Biochemist: The target is a RelE/ParE family toxin from a Bacteroidota type II toxin-antitoxin system: MKSGFNIIWSDEAKNNLLCIIDYFETNWNEKGLRNFFEKFEKTLQLISQNPQIFRLTNKRKNVRKCVFSKQTSIYYKFENNKVYLITLFDNRQNPKRLKILKVK

The starting nanobody is: QVQLVESGGGLVQPGGSLRLSCAASGFNIRVYYLYWVRQAPGKGPEWLSHMASYGDDRKYTDSVKGRFTISRDNAKNTLYLQMNSLKPDDTAVYYCVARLPFMPGEEYWGQGTQVTVSS

This is the structural model for those sequences.
Amino acid sequence: MKSGFNIIWSDEAKNNLLCIIDYFETNWNEKGLRNFFEKFEKTLQLISQNPQIFRLTNKRKNVRKCVFSKQTSIYYKFENNKVYLITLFDNRQNPKRLKILKVK
Amino acid sequence: QVQLVESGGGLVQPGGSLRLSCAASGFNIRVYYLYWVRQAPGKGPEWLSHMASYGDDRKYTDSVKGRFTISRDNAKNTLYLQMNSLKPDDTAVYYCVARLPFMPGEEYWGQGTQVTVSS
């Protein structure tokens, strides 16, 4: 149930998530943010338990792509019982706000 | 580096109140699920309360429900625990914990702050 690959977050993926959260909050869409996280948790659980489930998008770097929604894709690789989250691509996030959002 | 620092502990009489703070640095608490955990002498850790990284979802264990309130201030990057109607059984070291979405994931622990409830 909780066994599976450990999830390792890149700094890029953490920053992507912050920008996605900021998008929902800036647009006053708390229900959308909740729905995002509920689905996101389930998706990460699936990847942790079955990291080979999504297809390779880059064979040389062993990068896999999970199409999470029309707006969001999760890019990851796995080895040695670890899943490495590389990027959370979301066309709604605003990278320019990252400087404002980073911890003081 | 990532750091969590608890403060606000101390000695208080039964029935009293305390407000614990947990200041985070090196990361934005908006990305993390946030928890309060306590450990009394001779007992294992008790996970008291948590907030999801979204909205106002707040969860409490039965032993503190109605007496303790978890909250956060995103602008100050700080988590709080308001503790009312304190009892001797609440005596413990209190820790804040930050976890990225999904277990087993990354988690960070503060150093803890002592709360002592005694006459």

Numbering each chain sequentially, how does it sit?

Structural biologist: Every structure and outcome here is computed, with nothing measured at the bench. In CDR1, Arg30 forms salt bridges with the target's Asp22 and Glu25, and Val31 rests on its Leu17 and Leu18. In CDR2, Tyr54 lies against the target's helical Leu33, Arg34 and Phe37. CDR3 spans from those helices to the target strand carrying Ile7 and Trp9. We compare each design with the baseline, the best so far.

Biochemist: Does Ser53Val/Gly105Phe favour or disfavour binding?

Structural biologist: It is predicted to disfavour it strongly. Ser53 in CDR2 sits against the target's Phe37, while Gly105 in CDR3 grazes its Ile7. Added bulk or lost glycine flexibility may be responsible, but no reliable pose emerges to show which.

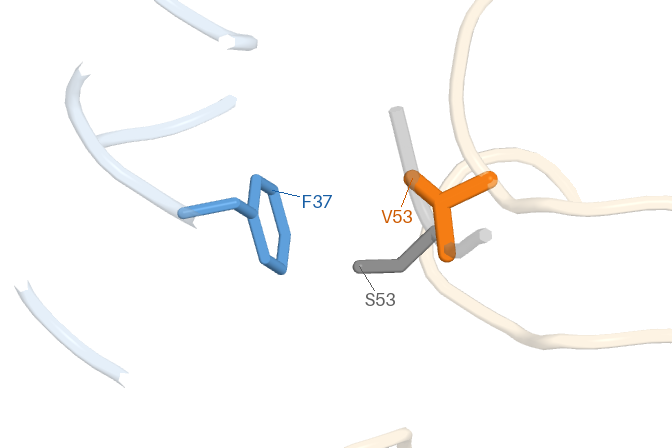
Ser53Val beside the target's Phe37, with the old side chain gray, the new one orange and target residues blue. Here and below, any dashes link polar atoms that lie close in one sampled model; a bond that most other predictions lack is treated as absent in the text.

Biochemist: Could Phe27Gly/Tyr33Arg weaken the interaction?

Structural biologist: Yes, probably severely, and the placement becomes uncertain. Phe27 only brushes the target's Val103, but Tyr33 contacts its Phe37 and hydrogen-bonds to its Glu41. Arginine could pair with that glutamate, yet losing both aromatic rings may unsettle CDR1.

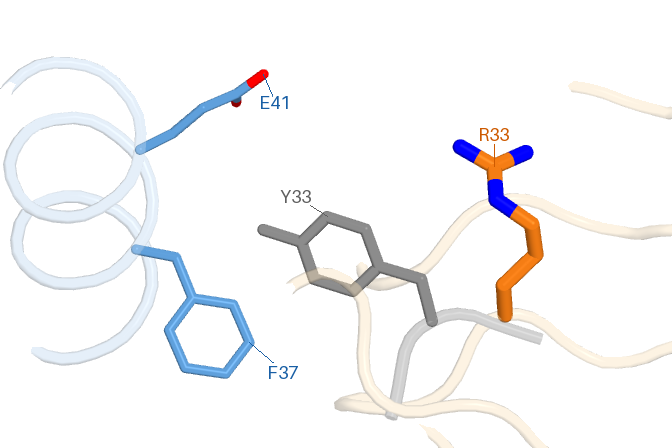
Tyr33Arg with the target's Phe37 and Glu41.

Biochemist: Where does Val31Ile/Phe102Pro stand against the baseline?

Structural biologist: Ahead in the prediction, so it becomes the baseline. The longer Ile31 keeps the target's Leu17 and Leu18 and also reaches Lys14 and Ile21. Pro102 retains the target's Ile7, Leu44 and Gln45, giving up Ser48. The neighbouring Pro101 gains a backbone hydrogen bond to the target's Trp9 but leaves Leu17, and Tyr33 comes off the target's Phe37. Fuller hydrophobic packing and a stiffer CDR3 could both contribute.

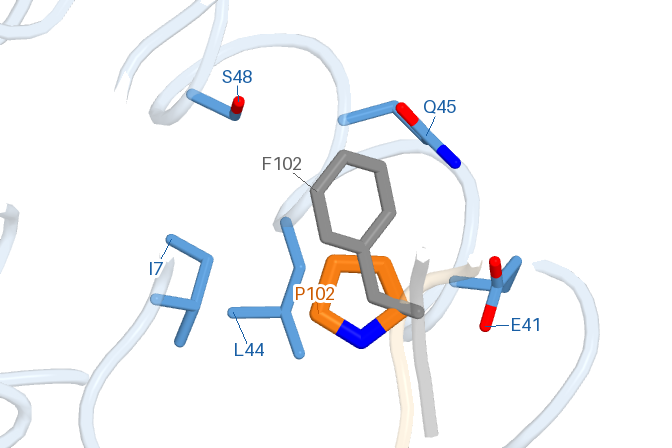
Phe102Pro with the target's Ile7, Leu44, Gln45 and Ser48.

Biochemist: What does Asn28Leu/Ile31Tyr do for binding?

Structural biologist: It should disfavour it heavily. Asn28 and Ile31 both lie on the target's Leu18. The variant has no dependable pose, though tyrosine may be too large for the patch isoleucine occupies.

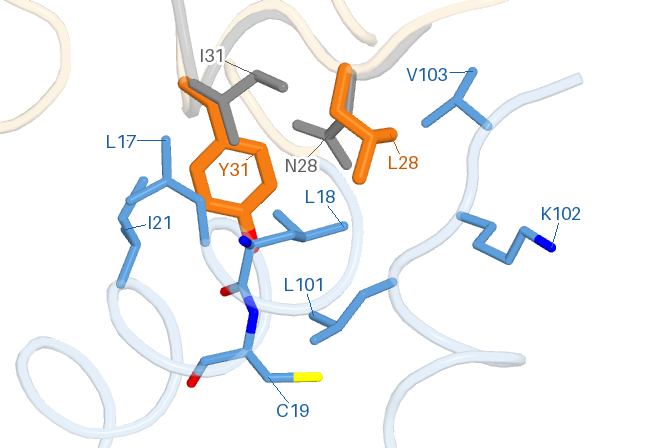
Asn28Leu/Ile31Tyr overlaid on the earlier pose, near the target's Leu17, Leu18 and Ile21.

Biochemist: Might Ser53Pro/Met103Leu weaken the interaction?

Structural biologist: Unlikely; it should strengthen it, and both substitutions carry forward. Ser53 by now only skims the target's Phe37, whereas proline's nonpolar ring settles against it. Leu103 in CDR3 preserves methionine's backbone hydrogen bonds to the target's Glu41 and Gln45 and adds packing against Glu41. Either closer fit could explain the gain.

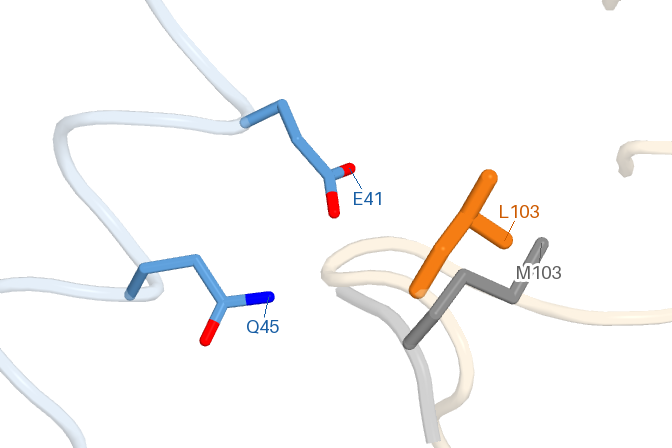
Met103Leu with the target's Glu41 and Gln45.

Biochemist: How does Arg30Gly/Tyr54Trp compare with the baseline?

Structural biologist: It is predicted far behind, without a trustworthy pose. Glycine cannot replace Arg30's salt bridges or its contact with the target's Leu18. Tryptophan may also crowd the target's Leu33, Arg34 and Phe37, where Tyr54 fits.

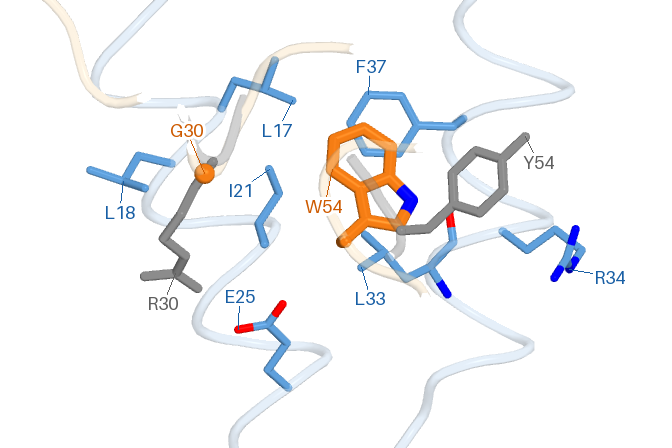
Arg30Gly/Tyr54Trp overlaid on the earlier pose, with the target's Leu18, Glu25, Leu33, Arg34 and Phe37.

Biochemist: Does Arg30Asn/Tyr108Leu help or hinder binding?

Structural biologist: It is expected to hinder it greatly, and the docking is unresolved. Tyr108 in CDR3 hardly meets the target's Lys14, so I suspect position 30: asparagine is too short and lacks the charge to replace arginine between the target's Asp22 and Glu25.

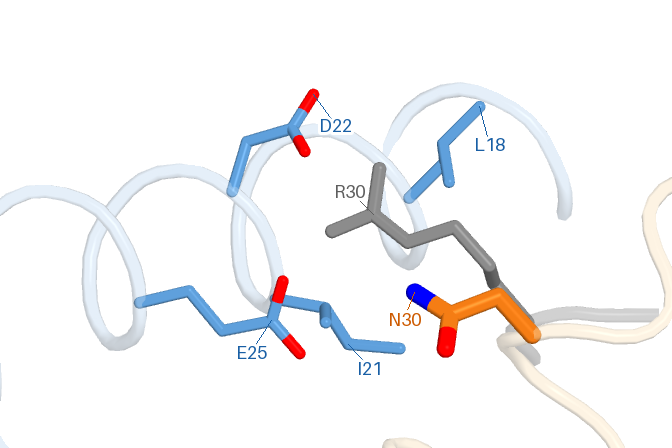
Arg30Asn overlaid on the earlier pose, near the target's Leu18, Asp22 and Glu25.

Biochemist: Could Ile31Tyr/Leu100Pro loosen the complex?

Structural biologist: Yes, it likely weakens it sharply, leaving no clear pose. Tyrosine again displaces the well-fitted Ile31. Leu100 rests on the target's Trp9, and proline there would shorten the side chain and might bend CDR3 away.

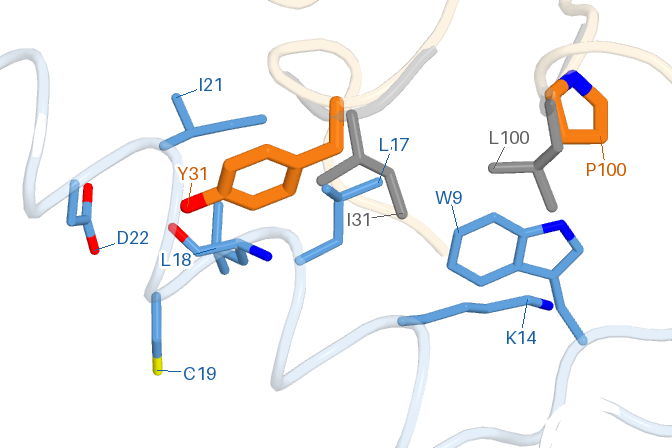
Ile31Tyr/Leu100Pro overlaid on the earlier pose, with the target's Trp9, Lys14, Leu17 and Leu18.

Biochemist: Where does Tyr32Arg/Leu100Ala fall?

Structural biologist: Far behind the baseline in the prediction, with its position unsettled. Tyr32 in CDR1 lightly touches the target's Lys14, so arginine could bring like charges together. Alanine probably cannot cover the target's Trp9 as Leu100 does.

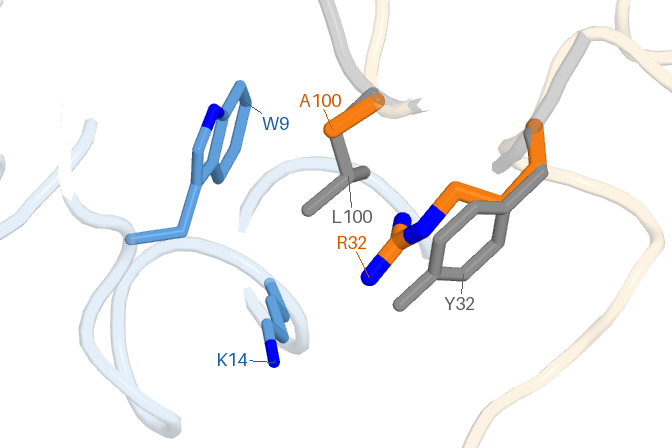
Tyr32Arg/Leu100Ala overlaid on the earlier pose, beside the target's Trp9 and Lys14.

Biochemist: Is Ile31Val/Pro53Asp favourable for binding?

Structural biologist: It is predicted to be strongly unfavourable. Val31 keeps the target's Leu17 and Leu18 but loses Lys14 and Ile21. Asp53 makes no lasting contact, plausibly because a carboxylate suits the face of the target's Phe37 poorly. The binder's Asp57 also loses its salt bridge to the target's Arg34.

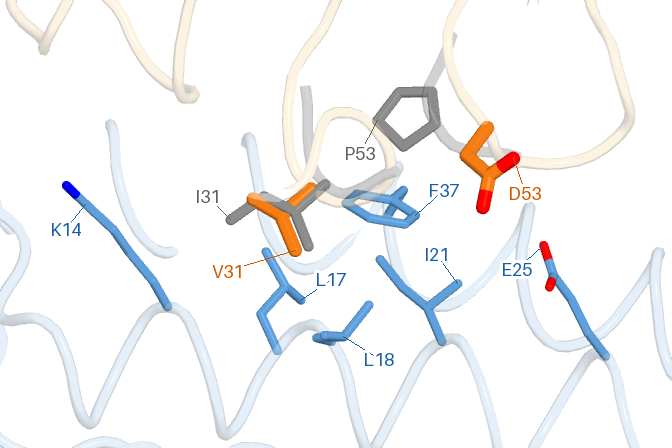
Ile31Val/Pro53Asp with the target's Lys14, Leu17, Leu18, Ile21 and Phe37.

Biochemist: Would Ile31Thr/Tyr54Phe weaken the interaction?

Structural biologist: Yes, probably by a lot, and no convincing pose remains. Threonine puts a smaller, polar group where Ile31 meets the target's leucines and Ile21. Phenylalanine keeps the ring that Tyr54 lays on the target's Phe37, though this pair cannot separate their effects.

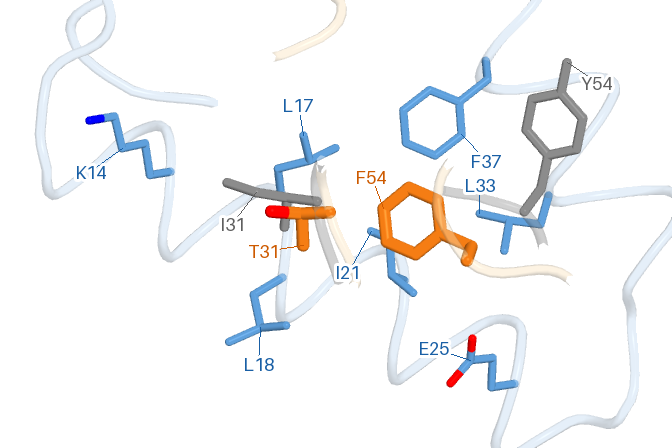
Ile31Thr/Tyr54Phe overlaid on the earlier pose, with the target's Leu17, Leu18, Ile21, Leu33 and Phe37.

Biochemist: How does Ile31Pro/Glu106Trp rank?

Structural biologist: Far below the baseline, by prediction, with no secure placement. Proline may distort CDR1 while surrendering Ile31's reach along the target helix. Glu106 in CDR3 only grazes the target's Ile7 and Trp9, and tryptophan might not find room there.

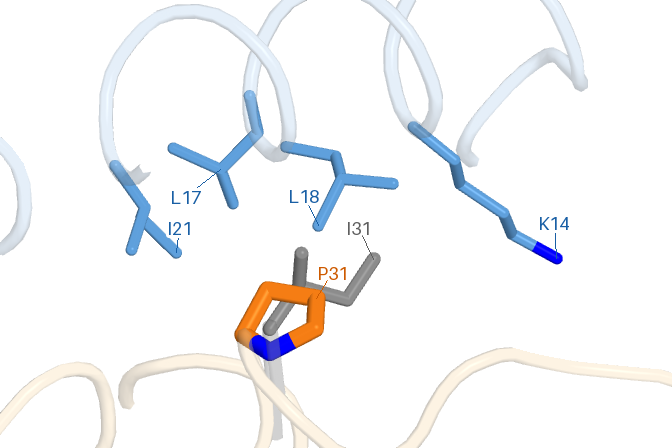
Ile31Pro overlaid on the earlier pose, near the target's Lys14, Leu17, Leu18 and Ile21.

Biochemist: Which way does Arg30Leu/Leu103Ile move binding?

Structural biologist: Sharply down in the model, and the pose is doubtful. Leucine is hydrophobic enough for the target's Leu18 but cannot form Arg30's salt bridges. Isoleucine branches closer to the backbone than Leu103, which might disturb the hydrogen bonds to the target's Glu41 and Gln45.

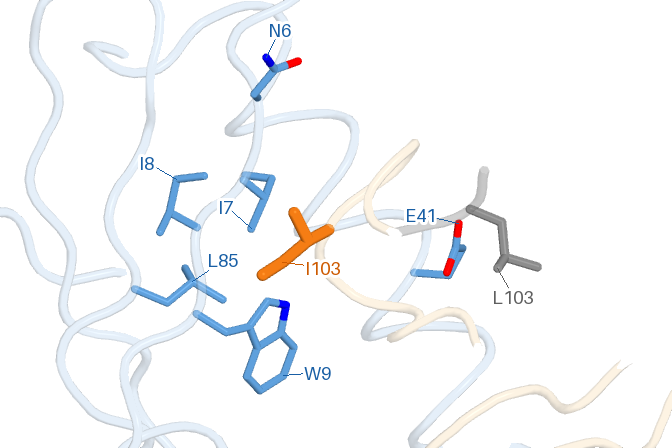
Leu103Ile overlaid on the earlier pose, with the target's Ile7, Trp9 and Glu41.

Biochemist: Could Ile31Asn/Tyr108His weaken binding?

Structural biologist: Yes, the expected loss is large, with no firm pose. Tyr108 is marginal at the target's Lys14, so the likelier cause is a polar amide replacing Ile31 against the target's Leu17, Leu18 and Ile21.

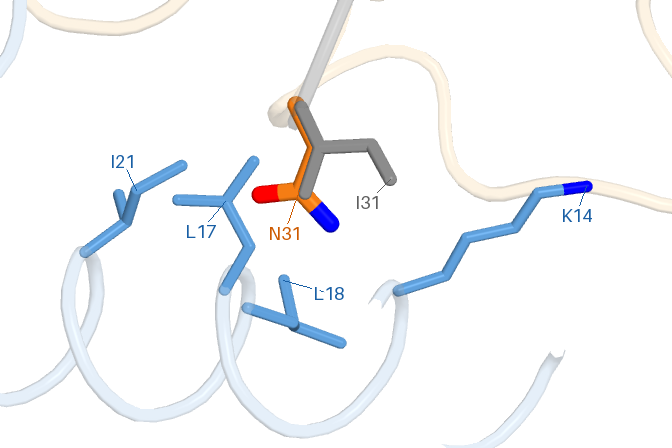
Ile31Asn overlaid on the earlier pose, beside the target's Leu17, Leu18 and Ile21.

Biochemist: Where does Leu100Tyr/Pro102Leu stand?

Structural biologist: It is modelled far behind, and cannot be placed reliably. Tyrosine may crowd the target's Trp9, where Leu100 sits. Pro102 contacts the target's Ile7, Leu44 and Gln45; since the larger phenylalanine also fits there in the starting design, leucine's size alone is an unlikely explanation.

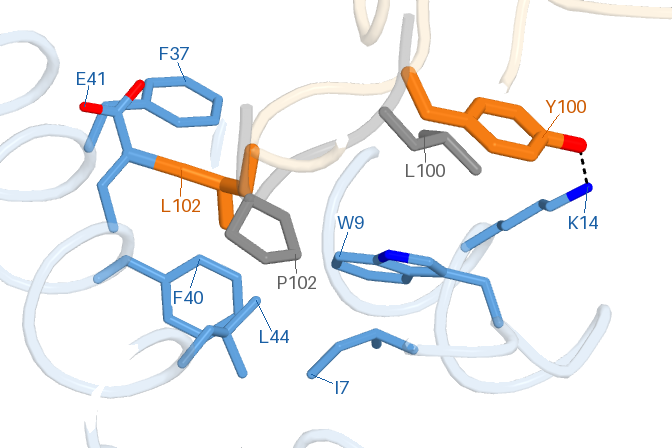
Leu100Tyr/Pro102Leu with the target's Ile7, Trp9 and Leu44.

Biochemist: Does Gly26Val/Tyr54Phe favour or disfavour binding?

Structural biologist: It is predicted to favour it, giving a new baseline. Neither glycine nor valine at CDR1 position 26 touches the target steadily, and Phe54 keeps tyrosine's contacts with the target's Leu33, Arg34 and Phe37. Elsewhere, Phe27 and Leu100 gain packing against the target's Lys14. Valine may reshape CDR1, but neither substitution is isolated. The result does point to threonine as the problem in Ile31Thr/Tyr54Phe.

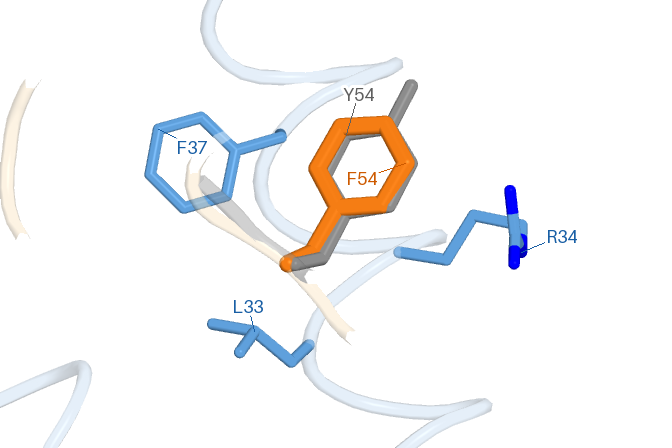
Tyr54Phe with the target's Leu33, Arg34 and Phe37.

Biochemist: Which design is best overall?

Structural biologist: That one, carrying Gly26Val/Val31Ile/Ser53Pro/Tyr54Phe/Phe102Pro/Met103Leu. It is predicted to be far better than the start, with a confidently modelled interface.

Its sequence is: QVQLVESGGGLVQPGGSLRLSCAASVFNIRIYYLYWVRQAPGKGPEWLSHMAPFGDDRKYTDSVKGRFTISRDNAKNTLYLQMNSLKPDDTAVYYCVARLPPLPGEEYWGQGTQVTVSS

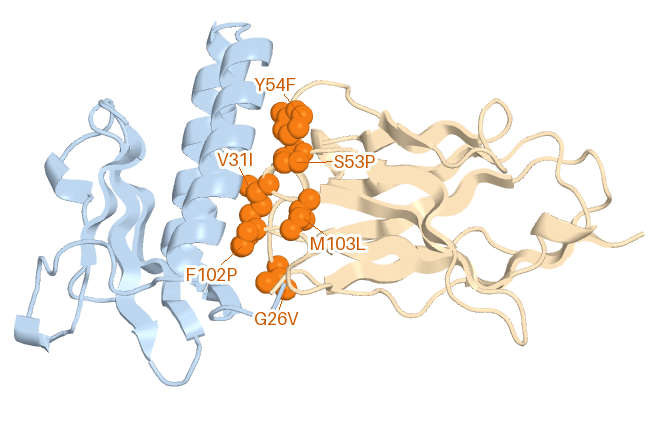
The whole final complex, target pale blue and binder pale orange, with side chains that differ from the start as orange spheres.

Biochemist: So what does this target want from a binder?

Structural biologist: The predictions favour close-fitting hydrophobic side chains flanked by salt bridges, though paired substitutions make each preference an inference. In CDR1, they favour Arg30 for the target's Asp22 and Glu25, and Ile31 for its Leu17, Leu18 and Ile21. In CDR2, Pro53 and a phenyl ring at 54 cover the target's Phe37, while Asp57 pairs with its Arg34. In CDR3, Leu100 and Pro101 cover the target's Trp9, Pro102 meets its Ile7 and Leu44, and Leu103 offers backbone hydrogen bonds to its Glu41 and Gln45.

They argue against removing the positive charge at binder position 30, putting polar, aromatic or proline residues at 31, placing an acid at 53, enlarging the ring at 54, or swapping Leu100 for alanine, proline or tyrosine.